The target is a PadR-type transcription regulator domain from a Candidatus Bathyarchaeota archaeon. Its binding site spans several helices, adjoining loops and neighbouring strands. The binder is a nanobody of 118 residues, numbered sequentially rather than by an antibody scheme. All structures and outcomes here are computed, and none has been confirmed by experiment.

Target sequence: MYFNIIKELYKDDLLKIKMMKMSEMEEELVRGVIRNLSRLIILWILRQESRSGYNVLKEMQRLTEQKFHPGIVYPLLYELEDETFISGEWVRKNKRRIKRYTITEKGKELLNRLHRLFEFPMKEILHDFLSNKNS

Starting binder: QVQLVEYGGGSVQAGGYLRLSCVASGSTSGIDIIGWYRQAPGKERELVASIGSNGDTYYADSVKGRFTISRDNAKNTVYLQMNSLKPEDTAVYYCAALPIRDDGLMYWGQGTQVTVSS

Here is the predicted structure of the unmutated complex.
């Protein structure tokens, strides 16, 4: 959504420059990376605490500073539940039911395997990216 | 308690067009976003387009400029106009209703086959 409103952000020249001289292909690549990380982010969020799908969506947006369409997030939750990486439980809240997700042991194992990706093959890339080149 | 039924799938030649309909019935008052998804054999189901009750739309990059989603609230129907169809658009297309919050379920239609031959 925000990538499609670059003209509405025009009133800040620095933000305009930062946000988007990228080609449509470059924008698609960035969104693809974020989408591929979404399952990892969901598992990490639920490892910290059981949460509703709405709260998972809010946490994803807080952690990534990106807008997420609920139509992308909810199917990921259902996929992870179908594969038993997370489990859903209906909980009463006043007159309503909400679905609360909890990470399973299988989900924790998957998260640990994904975490090792960042420790072994990706560590050099992340270290270099985050290092202060000016010191 | 929400039922979604897709109509309008079929076979067309590349460059052709189809119009899909998603008719919602039942307890629809808690539904804000209706979306079209597709799943080709061996691929993940992907969101193609969505429309909210306020008219806001979303399109996947692969269909922008070719597909148009619209809504007729009087008929509880959401349409997907698919123009300039390509063989890679071949998939089962699903309508889905998304709740605003976790207070309800995401509901799926049964799916309708779209086949685009070269």
């Amino acid at each position: 959504m925000y990538f499609n409103i670059i003209k509405e952000l025009y009133k800040d020249d620095l933000l305009k420059i930062k946000m988007m001289k990228m080609s449509e292909m470059e924008e698609e690549l960035v969104r693809g990376v974020i989408r591929n990380l979404s399952r990892l982010i969901i598992l990490w969020i639920l490892r910290q605490e059981s949460r509703s799908g709405y709260n998972v969506l809010k946490e994803m947006q807080r952690l990534t500073e990106q807008k997420f369409h609920p139509g992308i997030v909810y199917p990921l939750l259902y996929e992870l539940e179908d594969e038993t990486f997370i489990s859903g439980e209906w909980v009463r809240k006043n007159k309503r039911r909400i679905k609360r997700y909890t990470i399973t042991e299988k989900g924790k194992e998957l998260l640990n395997r994904l975490h090792r990706l960042f420790e072994f093959p990706m560590k050099e890339i992340l270290h270099d990216f985050l290092s202060n080149k000016n010191s | 308690q929400v039922q979604l039924v897709e109509y309008g799938g079929g076979s067309v030649q590349a460059g052709g067009y189809l119009r899909l309909s998603c008719v919602a019935s039942g307890s629809t008052s808690g539904i804000d976003i209706i979306g079209w998804y597709r799943q080709a054999p061996g691929k993940e189901r992907e969101l193609v387009a969505s429309i909210g009750s306020n008219g806001d739309t979303y399109y996947a990059d692969s269909v922008k400029g070719r597909f148009t989603i619209s809504r007729d609230n009087a008929k509880n129907t959401v349409y997907l106009q698919m123009n300039s169809l390509k063989p890679e658009d071949t998939a089962v297309y699903y309508c889905a209703a998304l709740p605003i919050r976790d207070d309800g379920l995401m509901y799926w239609g049964q799916g309708t086959q779209v086949t685009v031959s070269s």

Initially, the binder's framework and CDR2 gather around target His69, Gly71 and Ile72, while CDR3 reaches target Gly53, Tyr54, Tyr78, Trp90 and Arg96. Each mutant alters the binder and is compared with the best design so far.

## Mutant 1: positions 50 and 105

Predicted affinity falls sharply with Ser50→Ile and Leu105→Phe. Originally, Ser50 in CDR2 hydrogen-bonds to target His69, and Leu105 in CDR3 rests against target Trp90. The mutant cannot be placed reliably, and either change could be responsible.

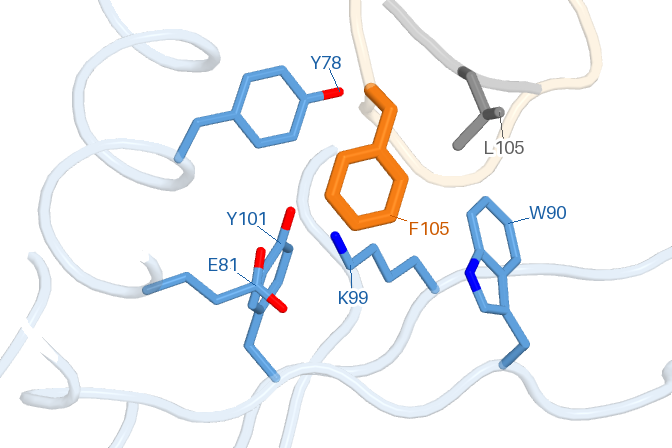
Leu105→Phe overlaid on the earlier pose near target Tyr78 and Trp90, with the old side chain gray, the new one orange and target residues blue. Throughout, dashed lines are the polar contacts of just the one model drawn; the text follows the consensus of the predictions, so the two can differ.

## Mutant 2: position 102

With Asp102→Ser, binding is expected to stay about level. The CDR3 aspartate hydrogen-bonds to target Ser52 and the backbone of Gly53 and Tyr54, whereas serine only grazes target Ile98. A new contact between binder Ile33 and target Pro70 may compensate. The change is not kept.

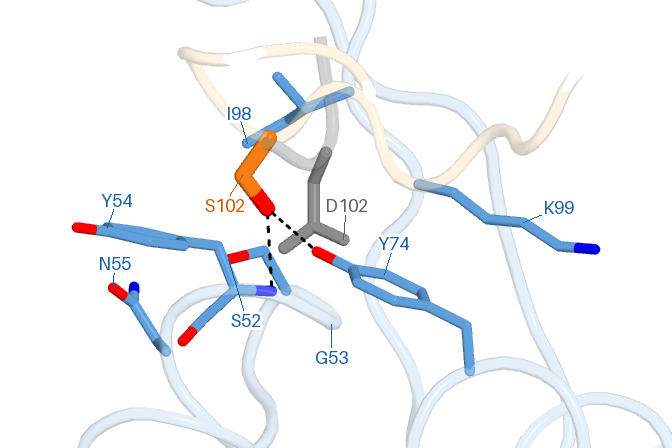
Asp102→Ser beside target Ser52, Gly53, Tyr54 and Ile98.

## Mutant 3: position 58

Tyr58→Ser severely compromises predicted affinity. The CDR2 tyrosine lies against target His69, and no dependable pose emerges without it. Serine probably cannot replace the ring's broad contact surface.

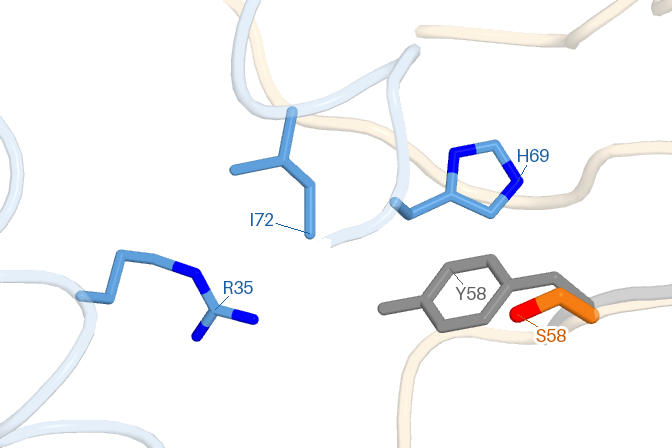
Tyr58→Ser overlaid on the earlier pose near target Arg35, His69 and Ile72.

## Mutant 4: positions 50 and 103

Ser50→Leu with Asp103→Leu is predicted to leave the nanobody far less able to bind. Leucine can form neither Ser50's hydrogen bond to target His69 nor Asp103's salt bridge to target Arg96. The resulting pose is uncertain, and the two effects cannot be separated.

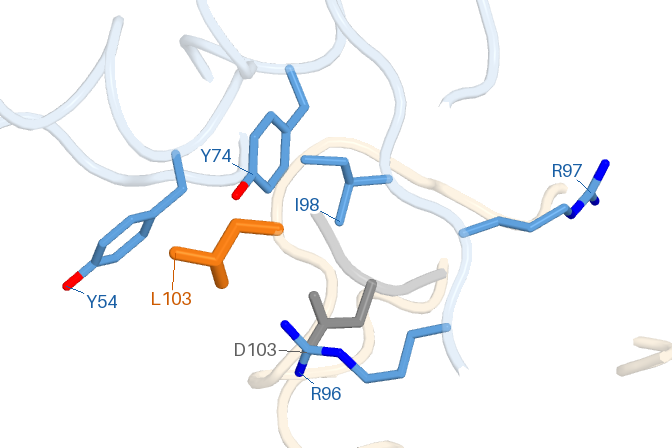
Asp103→Leu overlaid on the earlier pose near target Arg96, Arg97 and Ile98.

## Mutant 5: positions 101 and 105

Predicted affinity is essentially unchanged by Arg101→Lys and Leu105→Tyr in CDR3. Lysine keeps the positive charge and settles against target Tyr54, which arginine only brushed, while tyrosine preserves the contact with target Trp90. Neither change is retained.

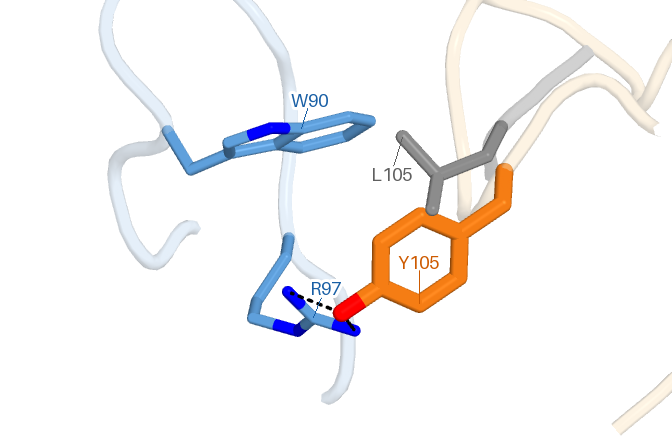
Leu105→Tyr beside target Trp90 and Arg97.

## Mutant 6: position 50

With Ser50→Asn, binding is expected to decrease greatly. Asparagine could in principle inherit the hydrogen bond to target His69, yet no credible complex forms. Its greater bulk may be the obstacle.

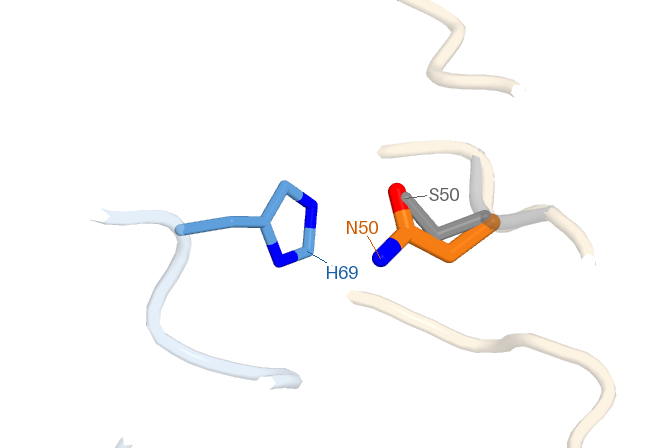
Ser50→Asn overlaid on the earlier pose at target His69.

## Mutant 7: positions 50 and 102

Ser50→Ala with Asp102→Gly heavily compromises predicted affinity. The pair removes the side chains that hydrogen-bond to target His69 and the Ser52–Tyr54 stretch, and the pose becomes unreliable. Glycine may also loosen CDR3, although this mutant alone cannot show that.

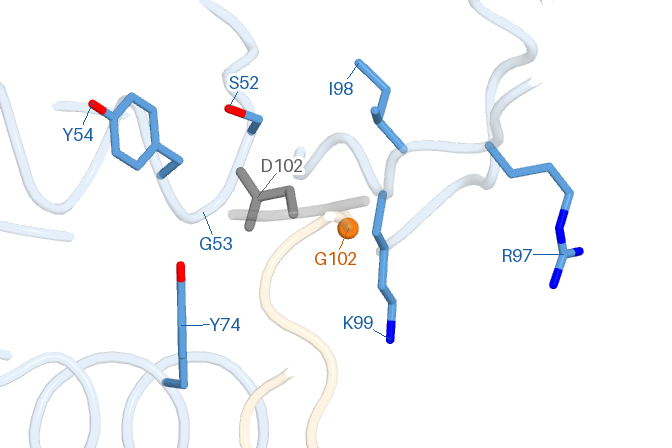
Asp102→Gly overlaid on the earlier pose near target Ser52, Gly53 and Tyr54.

## Mutant 8: positions 58 and 102

Tyr58→Gln with Asp102→His is predicted to leave the nanobody much less able to bind. It loses the ring against target His69 and exchanges the carboxylate beside target Gly53 for a bulkier imidazole. Either could explain why its placement is unresolved.

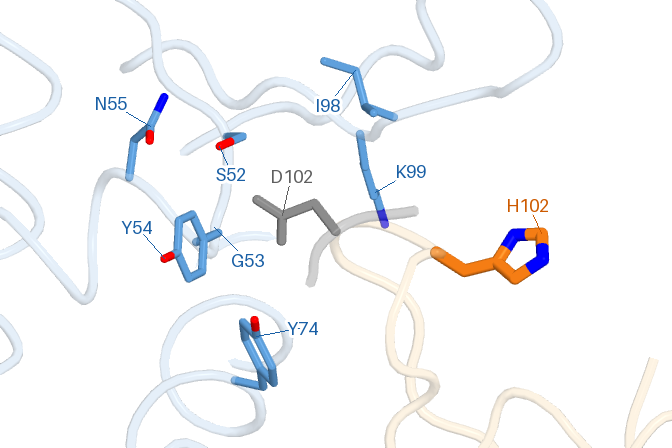
Asp102→His overlaid on the earlier pose near target Ser52, Gly53 and Tyr54.

## Mutant 9: position 50

Predicted affinity drops steeply with Ser50→Asp. No trustworthy pose replaces the one in which serine bonds to target His69. As with asparagine, space may be limiting, and burying a charge would add a further cost.

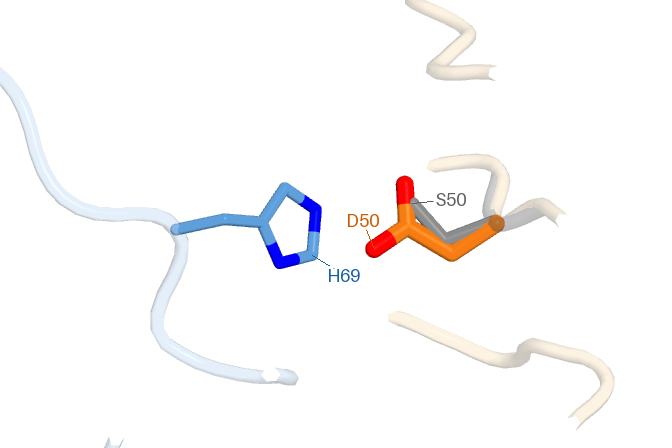
Ser50→Asp overlaid on the earlier pose at target His69.

## Mutant 10: positions 58 and 102

With Tyr58→Ser and Asp102→Leu, binding is expected to decrease. The ring against target His69 and the carboxylate at target Gly53 and Tyr54 are both gone, and the pose is doubtful. Since Tyr58→Ser is damaging by itself, little can be inferred about leucine.

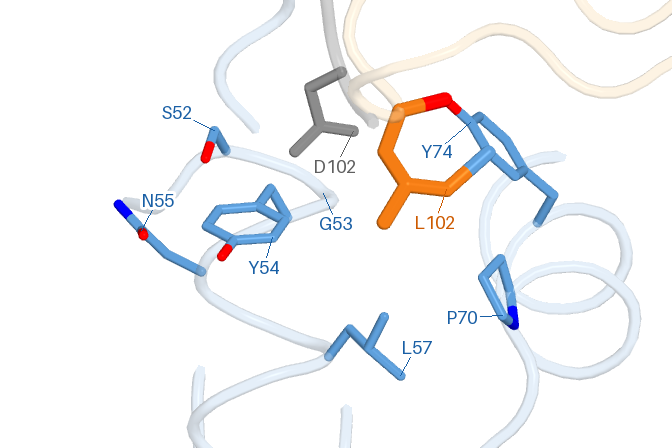
Asp102→Leu near target Ser52, Gly53, Tyr54 and Tyr74.

## Mutant 11: position 50

Ser50→Ala improves predicted affinity, and this becomes the best design so far. Alanine gives up the hydrogen bond and only skims target His69. Meanwhile, binder Asp61 meets target Glu28, and binder Glu44 no longer lies near the like-charged target Glu79. Smallness thus seems to matter more than hydrogen bonding at position 50, which implicates glycine, alone or in combination, in mutant 7.

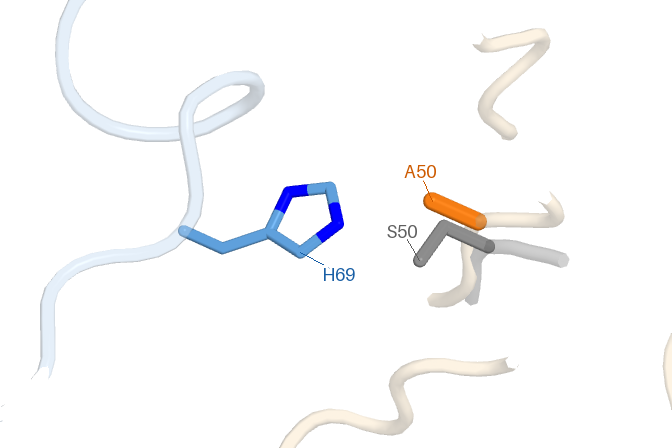
Ser50→Ala beside target His69.

## Mutant 12: position 102

Asp102→Glu is predicted to leave the nanobody less able to bind. In the Ala50 design, aspartate hydrogen-bonds to target Tyr74 and the backbone of Gly53 and Tyr54. Glutamate only brushes target Arg96, Arg97 and Ile98, and binder Arg101 loses contact with target Tyr54. The charge is unchanged, so the extra length is the likely cause.

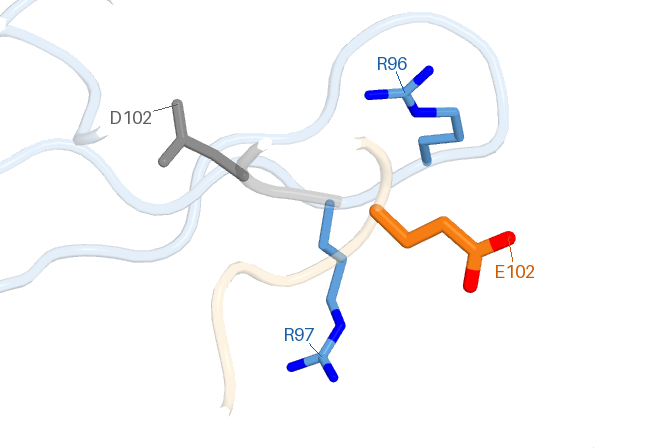
Asp102→Glu near target Arg96 and Arg97, with the old binder overlaid on the new pose.

## Mutant 13: position 102

Predicted affinity falls markedly with Asp102→Phe. The ring cannot reproduce aspartate's hydrogen bonds to target Gly53, Tyr54 and Tyr74, and no convincing pose results. Because serine was tolerated earlier, bulk probably contributes.

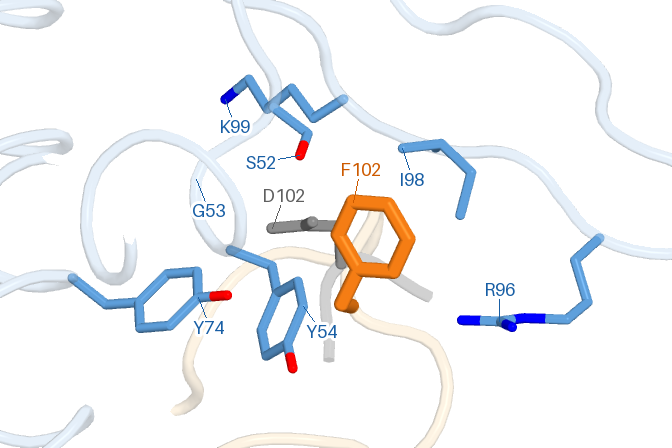
Asp102→Phe overlaid on the earlier pose near target Gly53, Tyr54 and Tyr74.

## Mutant 14: position 99

With Pro99→Phe, binding is expected to increase, and the change joins Ala50 in the best design so far. Neither residue contacts the target consistently. However, binder Ile100 now meets target Pro70 and binder Asp103 meets target Ile98, while binder Arg101 leaves target Tyr54. Releasing proline's backbone constraint may let CDR3 settle differently.

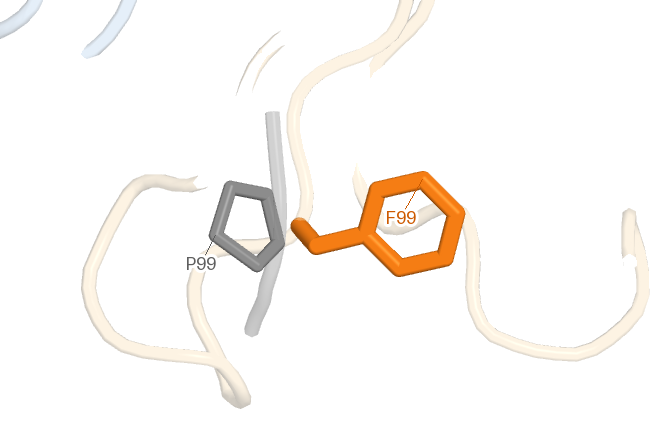
Pro99→Phe, with no target residue close enough to be drawn.

## Mutant 15: positions 58 and 105

Tyr58→Leu with Leu105→Tyr strongly compromises predicted affinity. Beforehand, Tyr58 lies against target His69 and Ile72, while Leu105 grazes target Tyr78. The mutant has no reliable pose. Earlier results make the loss of Tyr58 the likelier cause, though it is not isolated here.

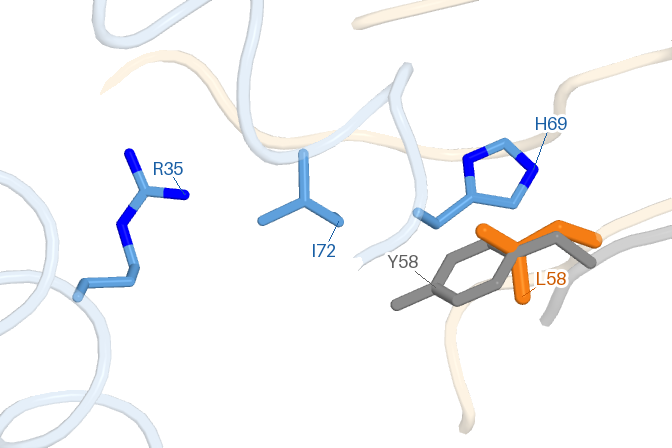
Tyr58→Leu near target Arg35, His69 and Ile72.

## Mutant 16: positions 50 and 53

Ala50→Ser with Ser53→Arg is predicted to leave the nanobody better able to bind, and both are carried forward. Serine restores the hydrogen bond to target His69, while CDR2 position 53 makes no lasting contact before or after. Binder Asp103 gains hydrogen bonds to target Tyr74 and the Gly53 backbone, although binder Ile33 and Asp61 part from target Pro70 and Glu28, respectively. Neither change can be credited separately.

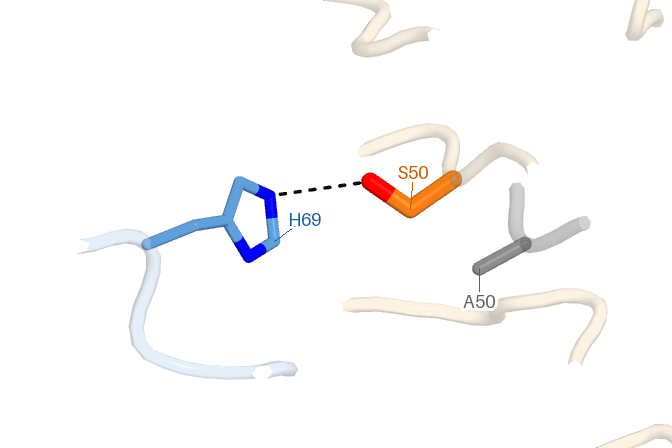
Ala50→Ser beside target His69.

## Mutant 17: position 105

Predicted affinity declines sharply with Leu105→Phe, and leucine stays. Both side chains lie against target Trp90, and binder Ile33 even regains target Pro70. The contacts do not explain the loss.

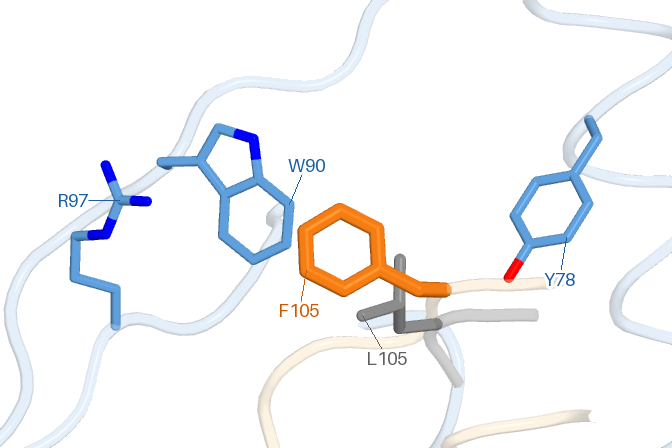
Leu105→Phe beside target Tyr78, Trp90 and Arg97.

## The resulting design

The best design overall is mutant 16, which differs from the start only by Ser53→Arg and Pro99→Phe. Its predicted binding is far better, although confidence in the modelled interface is moderate.

Final binder: QVQLVEYGGGSVQAGGYLRLSCVASGSTSGIDIIGWYRQAPGKERELVASIGRNGDTYYADSVKGRFTISRDNAKNTVYLQMNSLKPEDTAVYYCAALFIRDDGLMYWGQGTQVTVSS

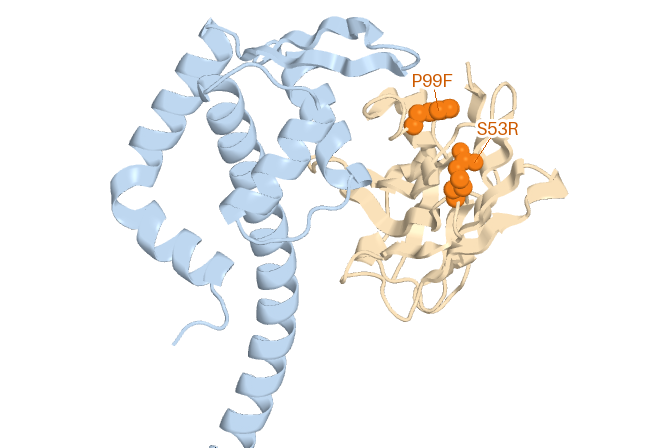
The final complex, with the target pale blue, the binder pale orange and side chains that differ from the start as orange spheres.

## What the target favors

The predictions favor a close fit around target His69, with tyrosine at binder position 58 and a small residue, serine or alanine, at 50. Binder Tyr37 and Leu47 complete this patch around target Gly71. Every mutant that enlarges position 50 or replaces Tyr58 is predicted to bind worse.

In CDR3, the predictions favor a short polar side chain at 102 and disfavor glutamate or phenylalanine. In the final model, however, it is Asp103 that hydrogen-bonds to target Tyr74 and the backbone of Gly53, Tyr54 and Lys99. Nonpolar binder Leu98, Ile100 and Met106 cover target Pro70, Tyr74, Pro75 and Tyr78. Leucine suits position 105 beside target Trp90, where phenylalanine is best avoided and tyrosine is tolerated only in one paired mutant.

Framework Lys43, Glu44 and Glu46 add modelled salt bridges to target Glu28, Arg35, Arg39 and Arg31, but are never varied. Finally, the favored design carries Phe99 and Arg53, neither in steady contact with the target, which suggests that residues shaping the loops matter alongside those making the contacts.